Mutating an antibody Fv against a bacterial ABM domain protein

The target was a small bacterial protein containing an ABM domain. The site addressed by the antibody combined a helical stretch, neighbouring strands and a loop, and offered a mixture of charged side chains, hydrophobic surface and exposed backbone.

Target sequence: MAATYLNNVRVRCKEGCEDKFIAETKQWVNPEGMLDAYWAKTGERSYCFVGLWESEEKLVAARPVMIEHLNRVREFFEELSPDLGVTDPVSGSVVTHKA

Starting Fv sequence: VH: QVQLPESGPRLVKPSETLSLTCSVSGESITNRYYYWTWIRQHPGKGLEWIGNIDYTGSTNYSPSLKTRLTISIDTSKNQFYLRLNSATAADTAVYYCARLPRYIGDSFREDDSDSVWGQGTTVTVSS VL: DIVMTQSPLSLPVTPGEPASISCRSSQSVKFNQWGDLLDWYLQKPGQSPQLLIYLSFFRASGVPDRFSGSGSGTYFTLKISRVEAEDVGVYYCMQSLRGTITFGQGTKVEIK

Modelled complex:
């Protein structure tokens, strides 16, 4: 099944917290409707999550589980700015897909 | 534990200024994650938002009231205030103050996301 | 300015039965991927309003699990799986996007 919706979350870990954060990501279980999920290191202590979803509706239904996961790892992240918390999230409909 | 008693005159004459104080106890009013809010309820009617203020003094006002409305904050007294100029009988209502969330990004704090409301004070505008 | 429209405005209920209240907003109240800024309040007779549901689906502290919220964007639902006599009162949806607030008109829930 091809994804129709995608979300991305950028974070920065506190010093000394990267190994604990990565260990928590290995406990991750994709909620219903999440087709694929990736964490990538994008810079010094910087990480990016990409989730591929069947639909926006599936992502919305998964918010309680997604927020539970965030709260378990929140202590490992530093605040990104006064206008952001510990995450910089974006999401949107897939407009182009190439296999 | 957090309490928001409203205080001020219960009777206001037409054309005068309706003034109320909300005294915050149990926490500091300087928390950036809250809006300090005024809401009213006319007899037999639903809830109507008046406006709010954050700890920096930044305000949002209901469009229908904003020409007569001032909300202010005194962080040293842990209080915030409502002034509604040129009162009319249509301003007769129960007035509530409330601490409501000010969401910043992912700042959905379960233990801090609960709203806190005062008990309400009835203000009558009548000659 | 975001208009909130509730349905129904009056909801007579029999204890033990489910109940459902809907709320429509004239614009999306989506804040970000973490939530929609849509809350549900109950005002019991003679009391201040009390929060039931925040961010569309989280139950406030002390709220029984028979209350649940759902929806996103512009359409939201509050459900009571088994109504109890203590659930009578007026229910309001509330949006708080961009620091401004609009309440729905209220739904009066009463026995019978």
């Amino acid at each position: 099944m091809a994804a129709t919706y995608l979300n991305n979350v950028r974070v920065r870990c506190k010093e000394g917290c990267e190994d604990k954060f990565i260990a928590e990501t290995k406990q991750w279980v994709n909620p219903e409707g999440m087709l694929d999920a990736y964490w990538a290191k994008t810079g010094e202590r910087s990480y990016c999550f990409v989730g591929l979803w069947e639909s926006e509706e599936k992502l919305v239904a998964a918010r309680p589980v997604m927020i539970e996961h965030l709260n378990r790892v929140r202590e490992f992240f530093e605040e990104l700015s006064p206008d952001l918390g510990v995450t910089d999230p974006v999401s949107g409909s897939v407009v182009t897909h190439k296999a | 534990q957090v309490q928001l008693p409203e205080s001020g005159p219960r009777l206001v004459k037409p054309s005068e200024t309706l003034s109320l104080t909300c005294s915050v106890s149990g926490e500091s009013i300087t928390n950036r994650y809250y809006y300090w809010t005024w809401i009213r309820q006319h007899p037999g009617k639903g809830l109507e938002w008046i406006g709010n203020i954050d700890y920096t003094g930044s305000t949002n006002y209901s469009p229908s009231l904003k020409t007569r409305l001032t909300i202010s904050i005194d962080t040293s007294k842990n209080q915030f205030y409502l002034r509604l100029n040129s009162a009319t009988a249509a301003d007769t209502a129960v007035y509530y103050c409330a601490r409501l969330p000010r969401y910043i990004g992912d700042s959905f704090r379960e233990d801090d996301s609960d709203s806190v409301w005062g008990q309400g004070t009835t203000v009558t505008v009548s000659s | 300015d975001i208009v909130m429209t509730q349905s129904p405005l009056s909801l007579p209920v029999t204890p033990g039965e489910p109940a459902s209240i809907s709320c429509r907003s004239s614009q999306s109240v989506k804040f970000n991927q973490w939530g929609d800024l849509l809350d549900w309040y109950l005002q019991k007779p003679g009391q201040s309003p009390q929060l039931l549901i925040y961010l569309s689906f989280f139950r406030a502290s002390g709220v029984p699990d028979r209350f649940s919220g759902s929806g996103s964007g512009t359409y939201f639902t509050l459900k009571i799986s088994r109504v109890e006599a203590e659930d009578v009162g007026v229910y309001y949806c509330m949006q708080s996007l961009r620091g401004t607030i609009t309440f729905g008109q209220g739904t009066k829930v009463e026995i019978k």

HC and LC denote the antibody's heavy and light chains, with residues numbered sequentially along each chain and not by an antibody scheme. All structures and binding outcomes here were predicted, and none was measured. Each mutant was made from the best design so far, the incumbent, and compared with it.

In the starting model, CDR-H3 lay along the target loop around Asp83 to Thr87 and reached the helical residues Ile67, Leu70 and Arg74. CDR-L1 lay between helix and strands near target Arg63, CDR-L2 rested against the helix, and HC Arg32 in CDR-H1 formed a salt bridge with target Glu79.

HC p.Asp106Gln, in CDR-H3, lowered predicted affinity. The aspartate had formed a salt bridge with target Arg74, hydrogen bonded to the Thr87 side chain and the backbone of Val86 and Thr87, and lain against Gly85. Glutamine is longer and neutral, and may have fitted this close polar network badly. The mutant could not be placed reliably on the target, so its contacts were unknown.

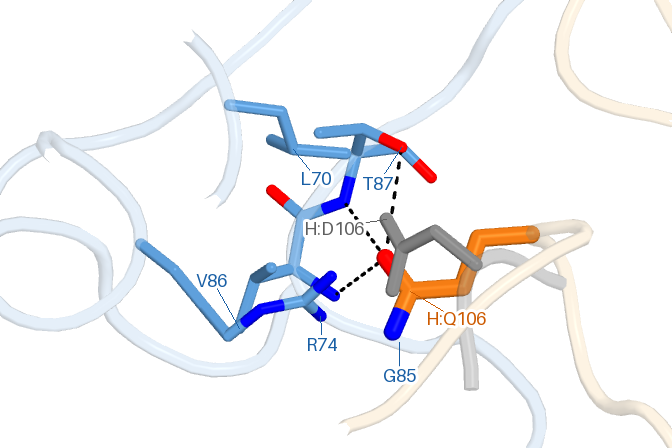
HC p.Asp106Gln near target Arg74, Val86 and Thr87, with the old side chain in gray, the new one in orange and target residues in blue. Each close-up shows one of several predicted models, with close polar atoms joined by dashes; the text counts only contacts that most of the models share.

With LC p.Asp36Thr, in CDR-L1, the modelled interface deteriorated sharply. Asp36 had paired with target Arg63, and a neutral threonine cannot supply that countercharge. No dependable binding pose emerged, leaving the loss of the salt bridge as a likely but inferred cause.

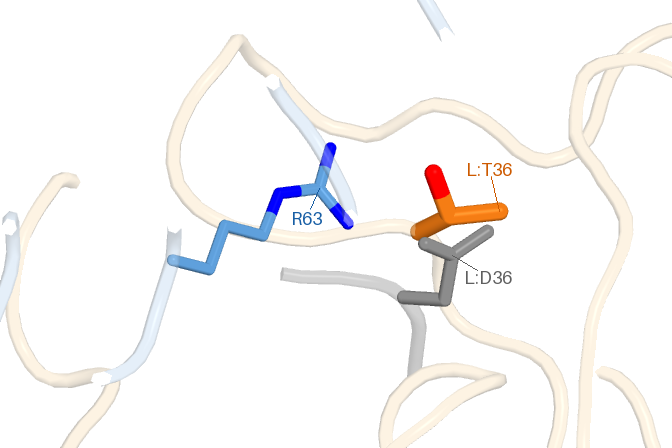
LC p.Asp36Thr beside target Arg63.

LC p.Lys30Ser left predicted affinity about the same. This CDR-L1 lysine had hydrogen bonded to target Tyr5 and formed a salt bridge with Glu56, but it also sat near the like charge of Arg63. Serine merely grazed Arg63. Removing attraction and repulsion together may have cancelled out, and the incumbent kept its lysine.

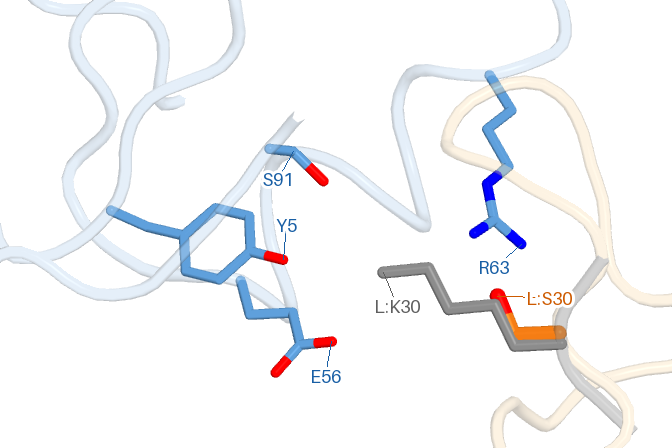
LC p.Lys30Ser with target Tyr5, Glu56, Arg63 and Ser91.

LC p.Gln33Tyr was a much poorer predicted binder. The glutamine, also in CDR-L1, had hydrogen bonded to target Asn7 and nestled against Asn7 and Pro89, while its backbone bonded to Arg63. A rigid aromatic ring was plausibly too bulky for a space that suited a slender amide, although the mutant's placement was too uncertain to show this.

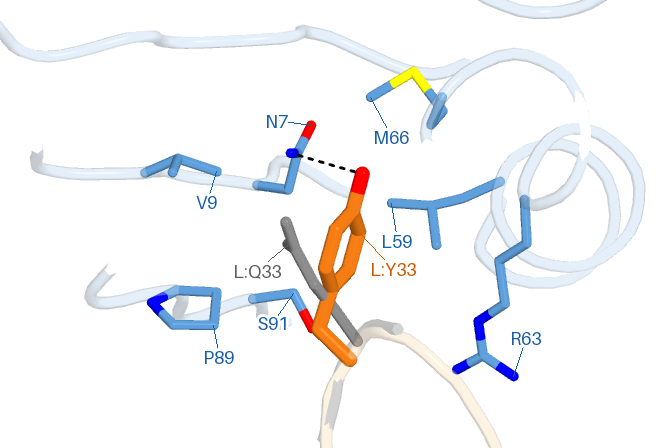
LC p.Gln33Tyr among target residues including Asn7, Arg63 and Pro89.

Predicted affinity was far lower for LC p.Gly35Arg. Gly35 had made only glancing contact with target Arg63, and the mutant gave no trustworthy pose. A long, positive side chain here could have crowded CDR-L1 and repelled the target arginine around which that loop was arranged.

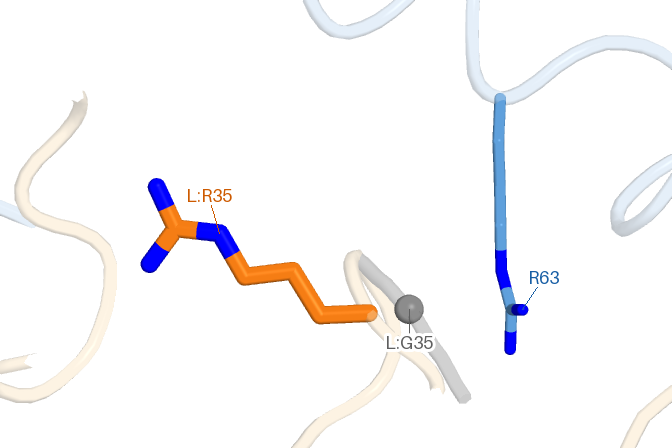
LC p.Gly35Arg next to target Arg63.

LC p.Phe58Leu, in CDR-L2, made little difference to the modelled interface. Phenylalanine had rested against target Ile67, which the smaller leucine only brushed. That hydrophobic contact apparently contributed little, and the mutation was not kept.

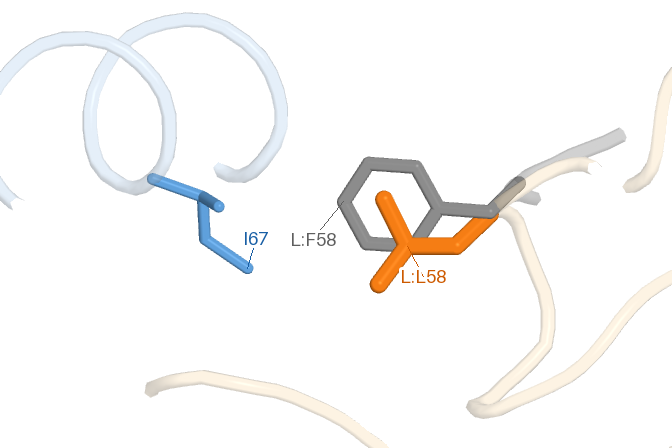
LC p.Phe58Leu beside target Ile67.

HC p.Asp106Thr was expected to reduce affinity severely. Threonine removed the charge that had paired with target Arg74 and put a branch close to the backbone, where aspartate had fitted against Gly85, Val86 and Thr87. Without a reliable pose, the effects of charge and shape could not be separated from this mutant alone.

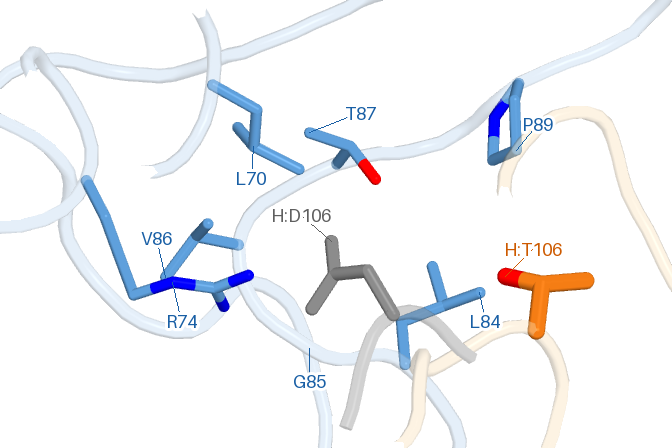
HC p.Asp106Thr laid onto the earlier design's pose, near target Arg74, Gly85, Val86 and Thr87.

The modelled interface deteriorated greatly with LC p.Trp34Val. This CDR-L1 tryptophan had spanned target Val9, Met66, Ile67, Leu70 and Thr87, and had hydrogen bonded to Thr87. Valine is hydrophobic too, but it has neither that reach nor a side-chain donor. It probably left the patch unfilled, and no convincing complex was obtained.

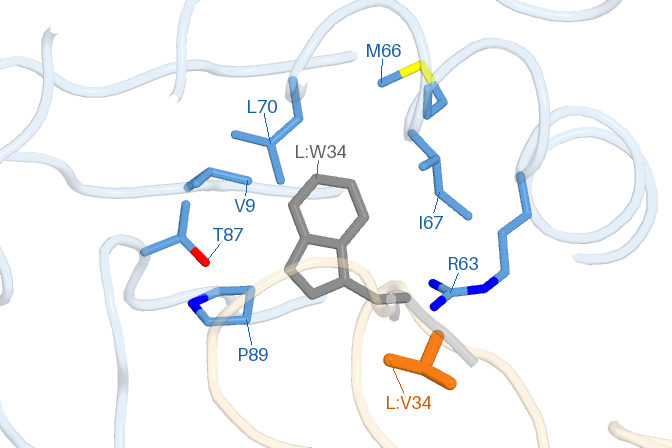
LC p.Trp34Val amid target residues including Val9, Met66, Ile67, Leu70 and Thr87.

HC p.Gly105Arg, in CDR-H3, gave a far poorer predicted binder. The glycine had just skimmed target Asp83. Although an arginine might in principle pair with that acid, the mutant found no credible pose, perhaps because the two loops ran too close together to admit so large a side chain.

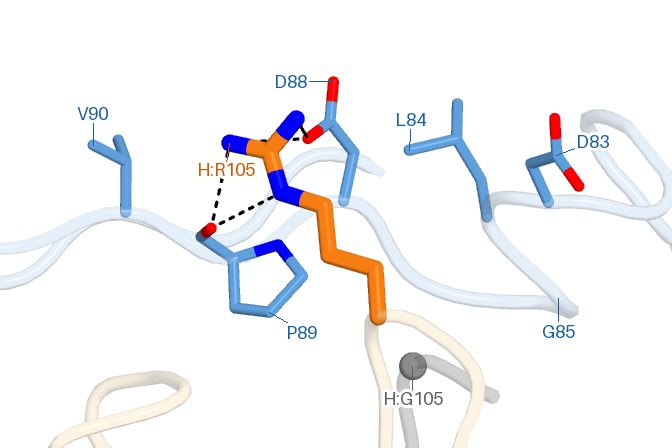
HC p.Gly105Arg near target Asp83, Leu84, Gly85 and Pro89.

Predicted affinity was higher with LC p.Gly35Ala. Alanine made the same marginal contact with target Arg63 as glycine had, so the contacts did not explain the gain. Alanine restricts backbone freedom, and it may have steadied CDR-L1 without the bulk or charge of arginine. This mutant became the incumbent, and Ala35 was carried forward.

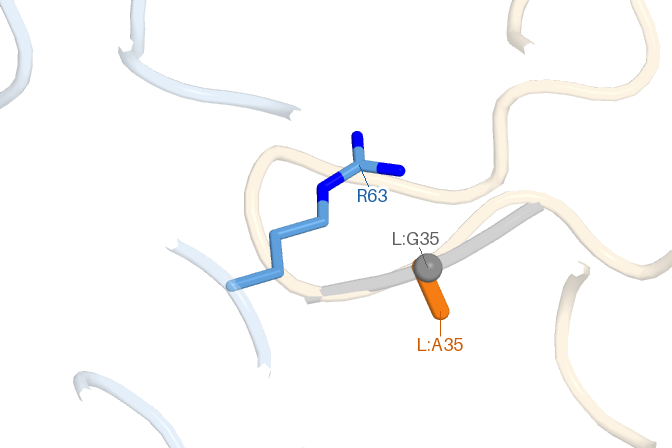
LC p.Gly35Ala next to target Arg63.

HC p.Gly105Ser left the predicted affinity essentially level with the new incumbent's. Where glycine had lightly touched target Asp83, Leu84 and Gly85, serine formed a backbone-to-backbone hydrogen bond with Asp83, bonded to the backbone of Leu84 and Thr87, and contacted Leu84 and Pro89. HC Arg102 also gained a salt bridge with target Asp83. However, HC Asp106 and LC Trp34 each lost a hydrogen bond to target Thr87. A small side chain thus seemed to fit, but its gains may have been offset, and it was not retained.

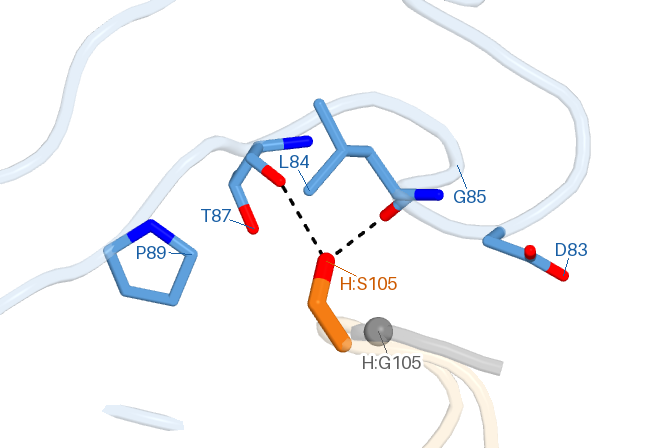
HC p.Gly105Ser with target Asp83, Leu84, Gly85, Thr87 and Pro89.

LC p.Phe57Asp, in CDR-L2, was expected to reduce affinity. The ring had lain against target Arg63 and Pro64, whereas aspartate made no lasting contact despite the nearby positive charge. LC Trp34 also lost its hold on target Thr87. New polar contacts, from HC Arg102 and Gly105 to target Asp83 and from LC Gln33 to the target Val90 backbone, did not compensate. Nonpolar cover seemed to suit this spot better than another acid.

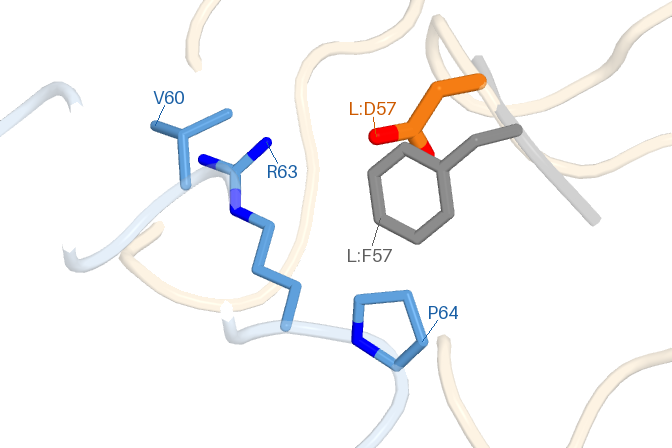
LC p.Phe57Asp near target Val60, Arg63 and Pro64.

LC p.Phe58Leu, now tested alongside Ala35, again left predicted affinity about unchanged. In this incumbent the phenylalanine contacted both Pro64 and Ile67 of the target, and leucine held neither steadily. The ring again appeared dispensable, though replacing it brought no advantage.

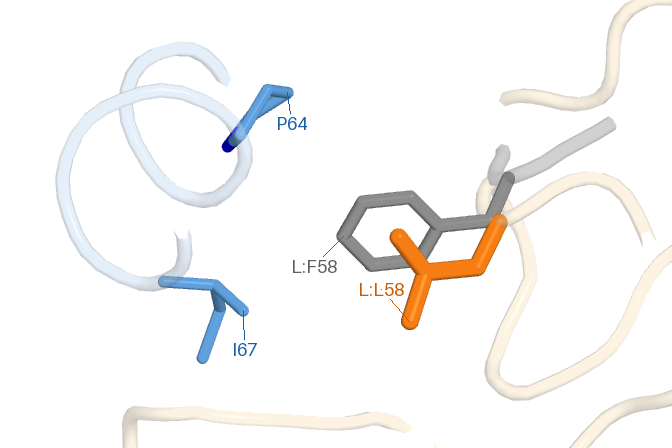
LC p.Phe58Leu with target Pro64 and Ile67.

LC p.Phe58Val was likewise neither a better nor a poorer predicted binder. Valine lost the contacts with target Pro64 and Ile67, but neighbouring LC Phe57 moved onto Ile67, which may have softened the loss. Elsewhere, HC Asp106 gained a backbone hydrogen bond with target Leu84, and LC Trp34 no longer lay against target Thr87. Phe58 stayed.

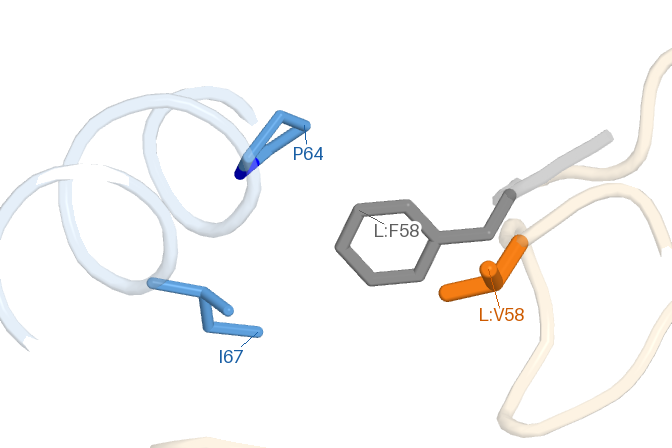
LC p.Phe58Val with target Pro64 and Ile67.

With HC p.Asp106Ser, the modelled interface held roughly steady. Serine gave up the salt bridge with target Arg74 and the contacts with Leu70, Gly85 and Val86, yet it kept a backbone hydrogen bond to Arg74 and still bonded to and rested against Thr87. LC Trp34 lost its hydrogen bond to target Thr87. The negative charge was therefore not essential in this background. Length and branching may better explain the glutamine and threonine results, although those mutants lacked LC Ala35. The incumbent kept aspartate.

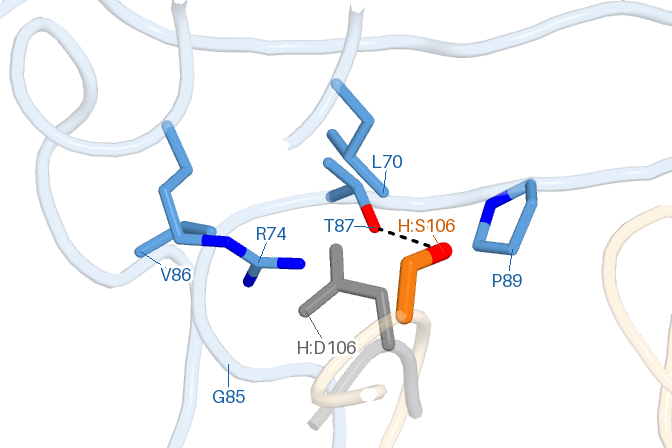
HC p.Asp106Ser near target Leu70, Arg74, Gly85, Val86 and Thr87.

LC p.Asp36Tyr had lower predicted affinity. Tyrosine exchanged the salt bridge with target Arg63 for a hydrogen bond to Glu56 and contact with Val60. LC Gln33 also lost its backbone bond to target Arg63, and LC Trp34 and HC Asp106 lost bonds to target Thr87, although CDR-H3 gained polar contacts with target Asp83 and Leu84. Together with the threonine result, this suggested that Arg63 was best met by an acid at this position.

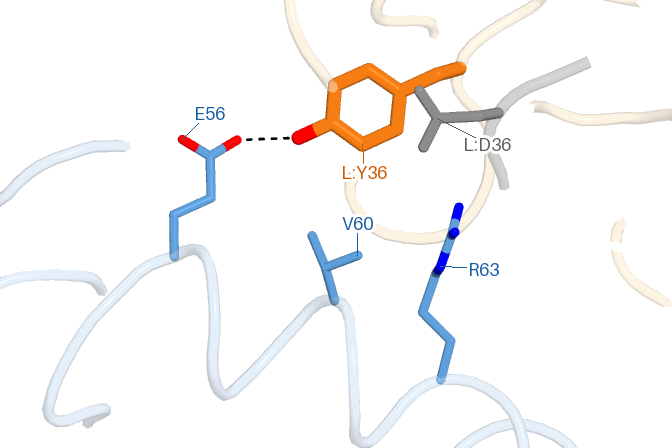
LC p.Asp36Tyr with target Glu56, Val60 and Arg63.

HC p.Ser107Val, in CDR-H3, was expected to enhance affinity greatly. Serine had made no consistent target contact, and valine only brushed target Ile67, so direct burial hardly explained the gain. The surrounding loop shifted: HC Gly105 and Asp106 formed backbone-to-backbone hydrogen bonds with target Asp83 and Leu84, respectively, and HC Phe108 settled against target Arg74. Meanwhile HC Ile104 left target Asp83, and HC Asp106 lost its hydrogen bonds to target Thr87. Branched valine may have favored an extended loop shape that fitted the site, though the same backbone bonds had appeared in mutants that brought no gain. This mutant became the incumbent.

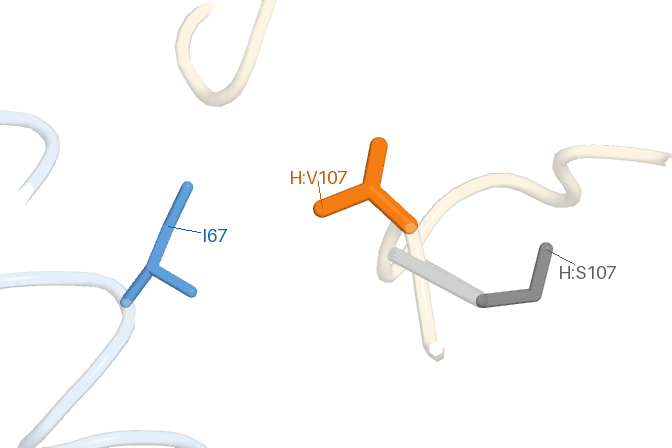
HC p.Ser107Val beside target Ile67.

LC p.Trp34Leu made the modelled interface deteriorate markedly. Tryptophan in this incumbent covered target Val9, Met66, Leu70, Thr87 and Pro89 and hydrogen bonded to Thr87. Leucine, like valine before it, yielded no reliable pose. Hydrophobicity alone seemed insufficient without the broad indole ring.

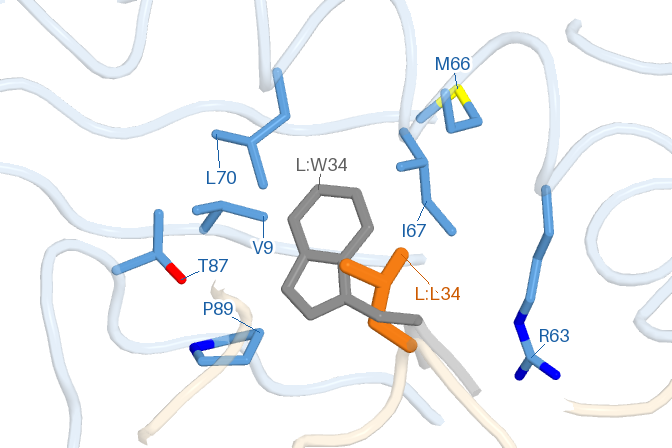
LC p.Trp34Leu amid target residues including Val9, Met66, Leu70, Thr87 and Pro89.

The best design overall carried LC p.Gly35Ala/HC p.Ser107Val. It was a far better predicted binder than the starting Fv, although its modelled interface was only moderately certain.

Final Fv sequence: VH: QVQLPESGPRLVKPSETLSLTCSVSGESITNRYYYWTWIRQHPGKGLEWIGNIDYTGSTNYSPSLKTRLTISIDTSKNQFYLRLNSATAADTAVYYCARLPRYIGDVFREDDSDSVWGQGTTVTVSS VL: DIVMTQSPLSLPVTPGEPASISCRSSQSVKFNQWADLLDWYLQKPGQSPQLLIYLSFFRASGVPDRFSGSGSGTYFTLKISRVEAEDVGVYYCMQSLRGTITFGQGTKVEIK

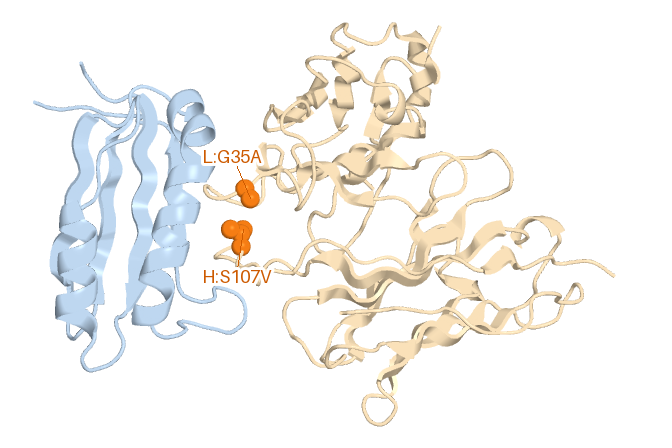
The whole final complex, with the target in pale blue, the binder in pale orange and the side chains that differ from the start as orange spheres.

For this target, the predictions favored an interface carried by CDR-L1 and CDR-H3. In the LC, they favored tryptophan at 34 across the hydrophobic patch around target Val9, Met66 and Leu70, aspartate at 36 opposite target Arg63, and glutamine at 33 beside target Asn7 and Pro89. Phenylalanine suited LC 57 against the helix, while LC 30 and 58 tolerated smaller residues. In the HC, they favored glycine or serine at 105 and a short, polar aspartate or serine at 106, close to the target loop and Arg74.

The predicted gains came from alanine at LC 35 and valine at HC 107, small nonpolar residues that scarcely reached the target and may have acted by shaping their loops. The predictions argued against shrinking LC Trp34, neutralizing LC Asp36, placing a bulky ring at LC 33 or an acid at LC 57, putting glutamine or threonine at HC 106, and introducing arginine at LC 35 or HC 105.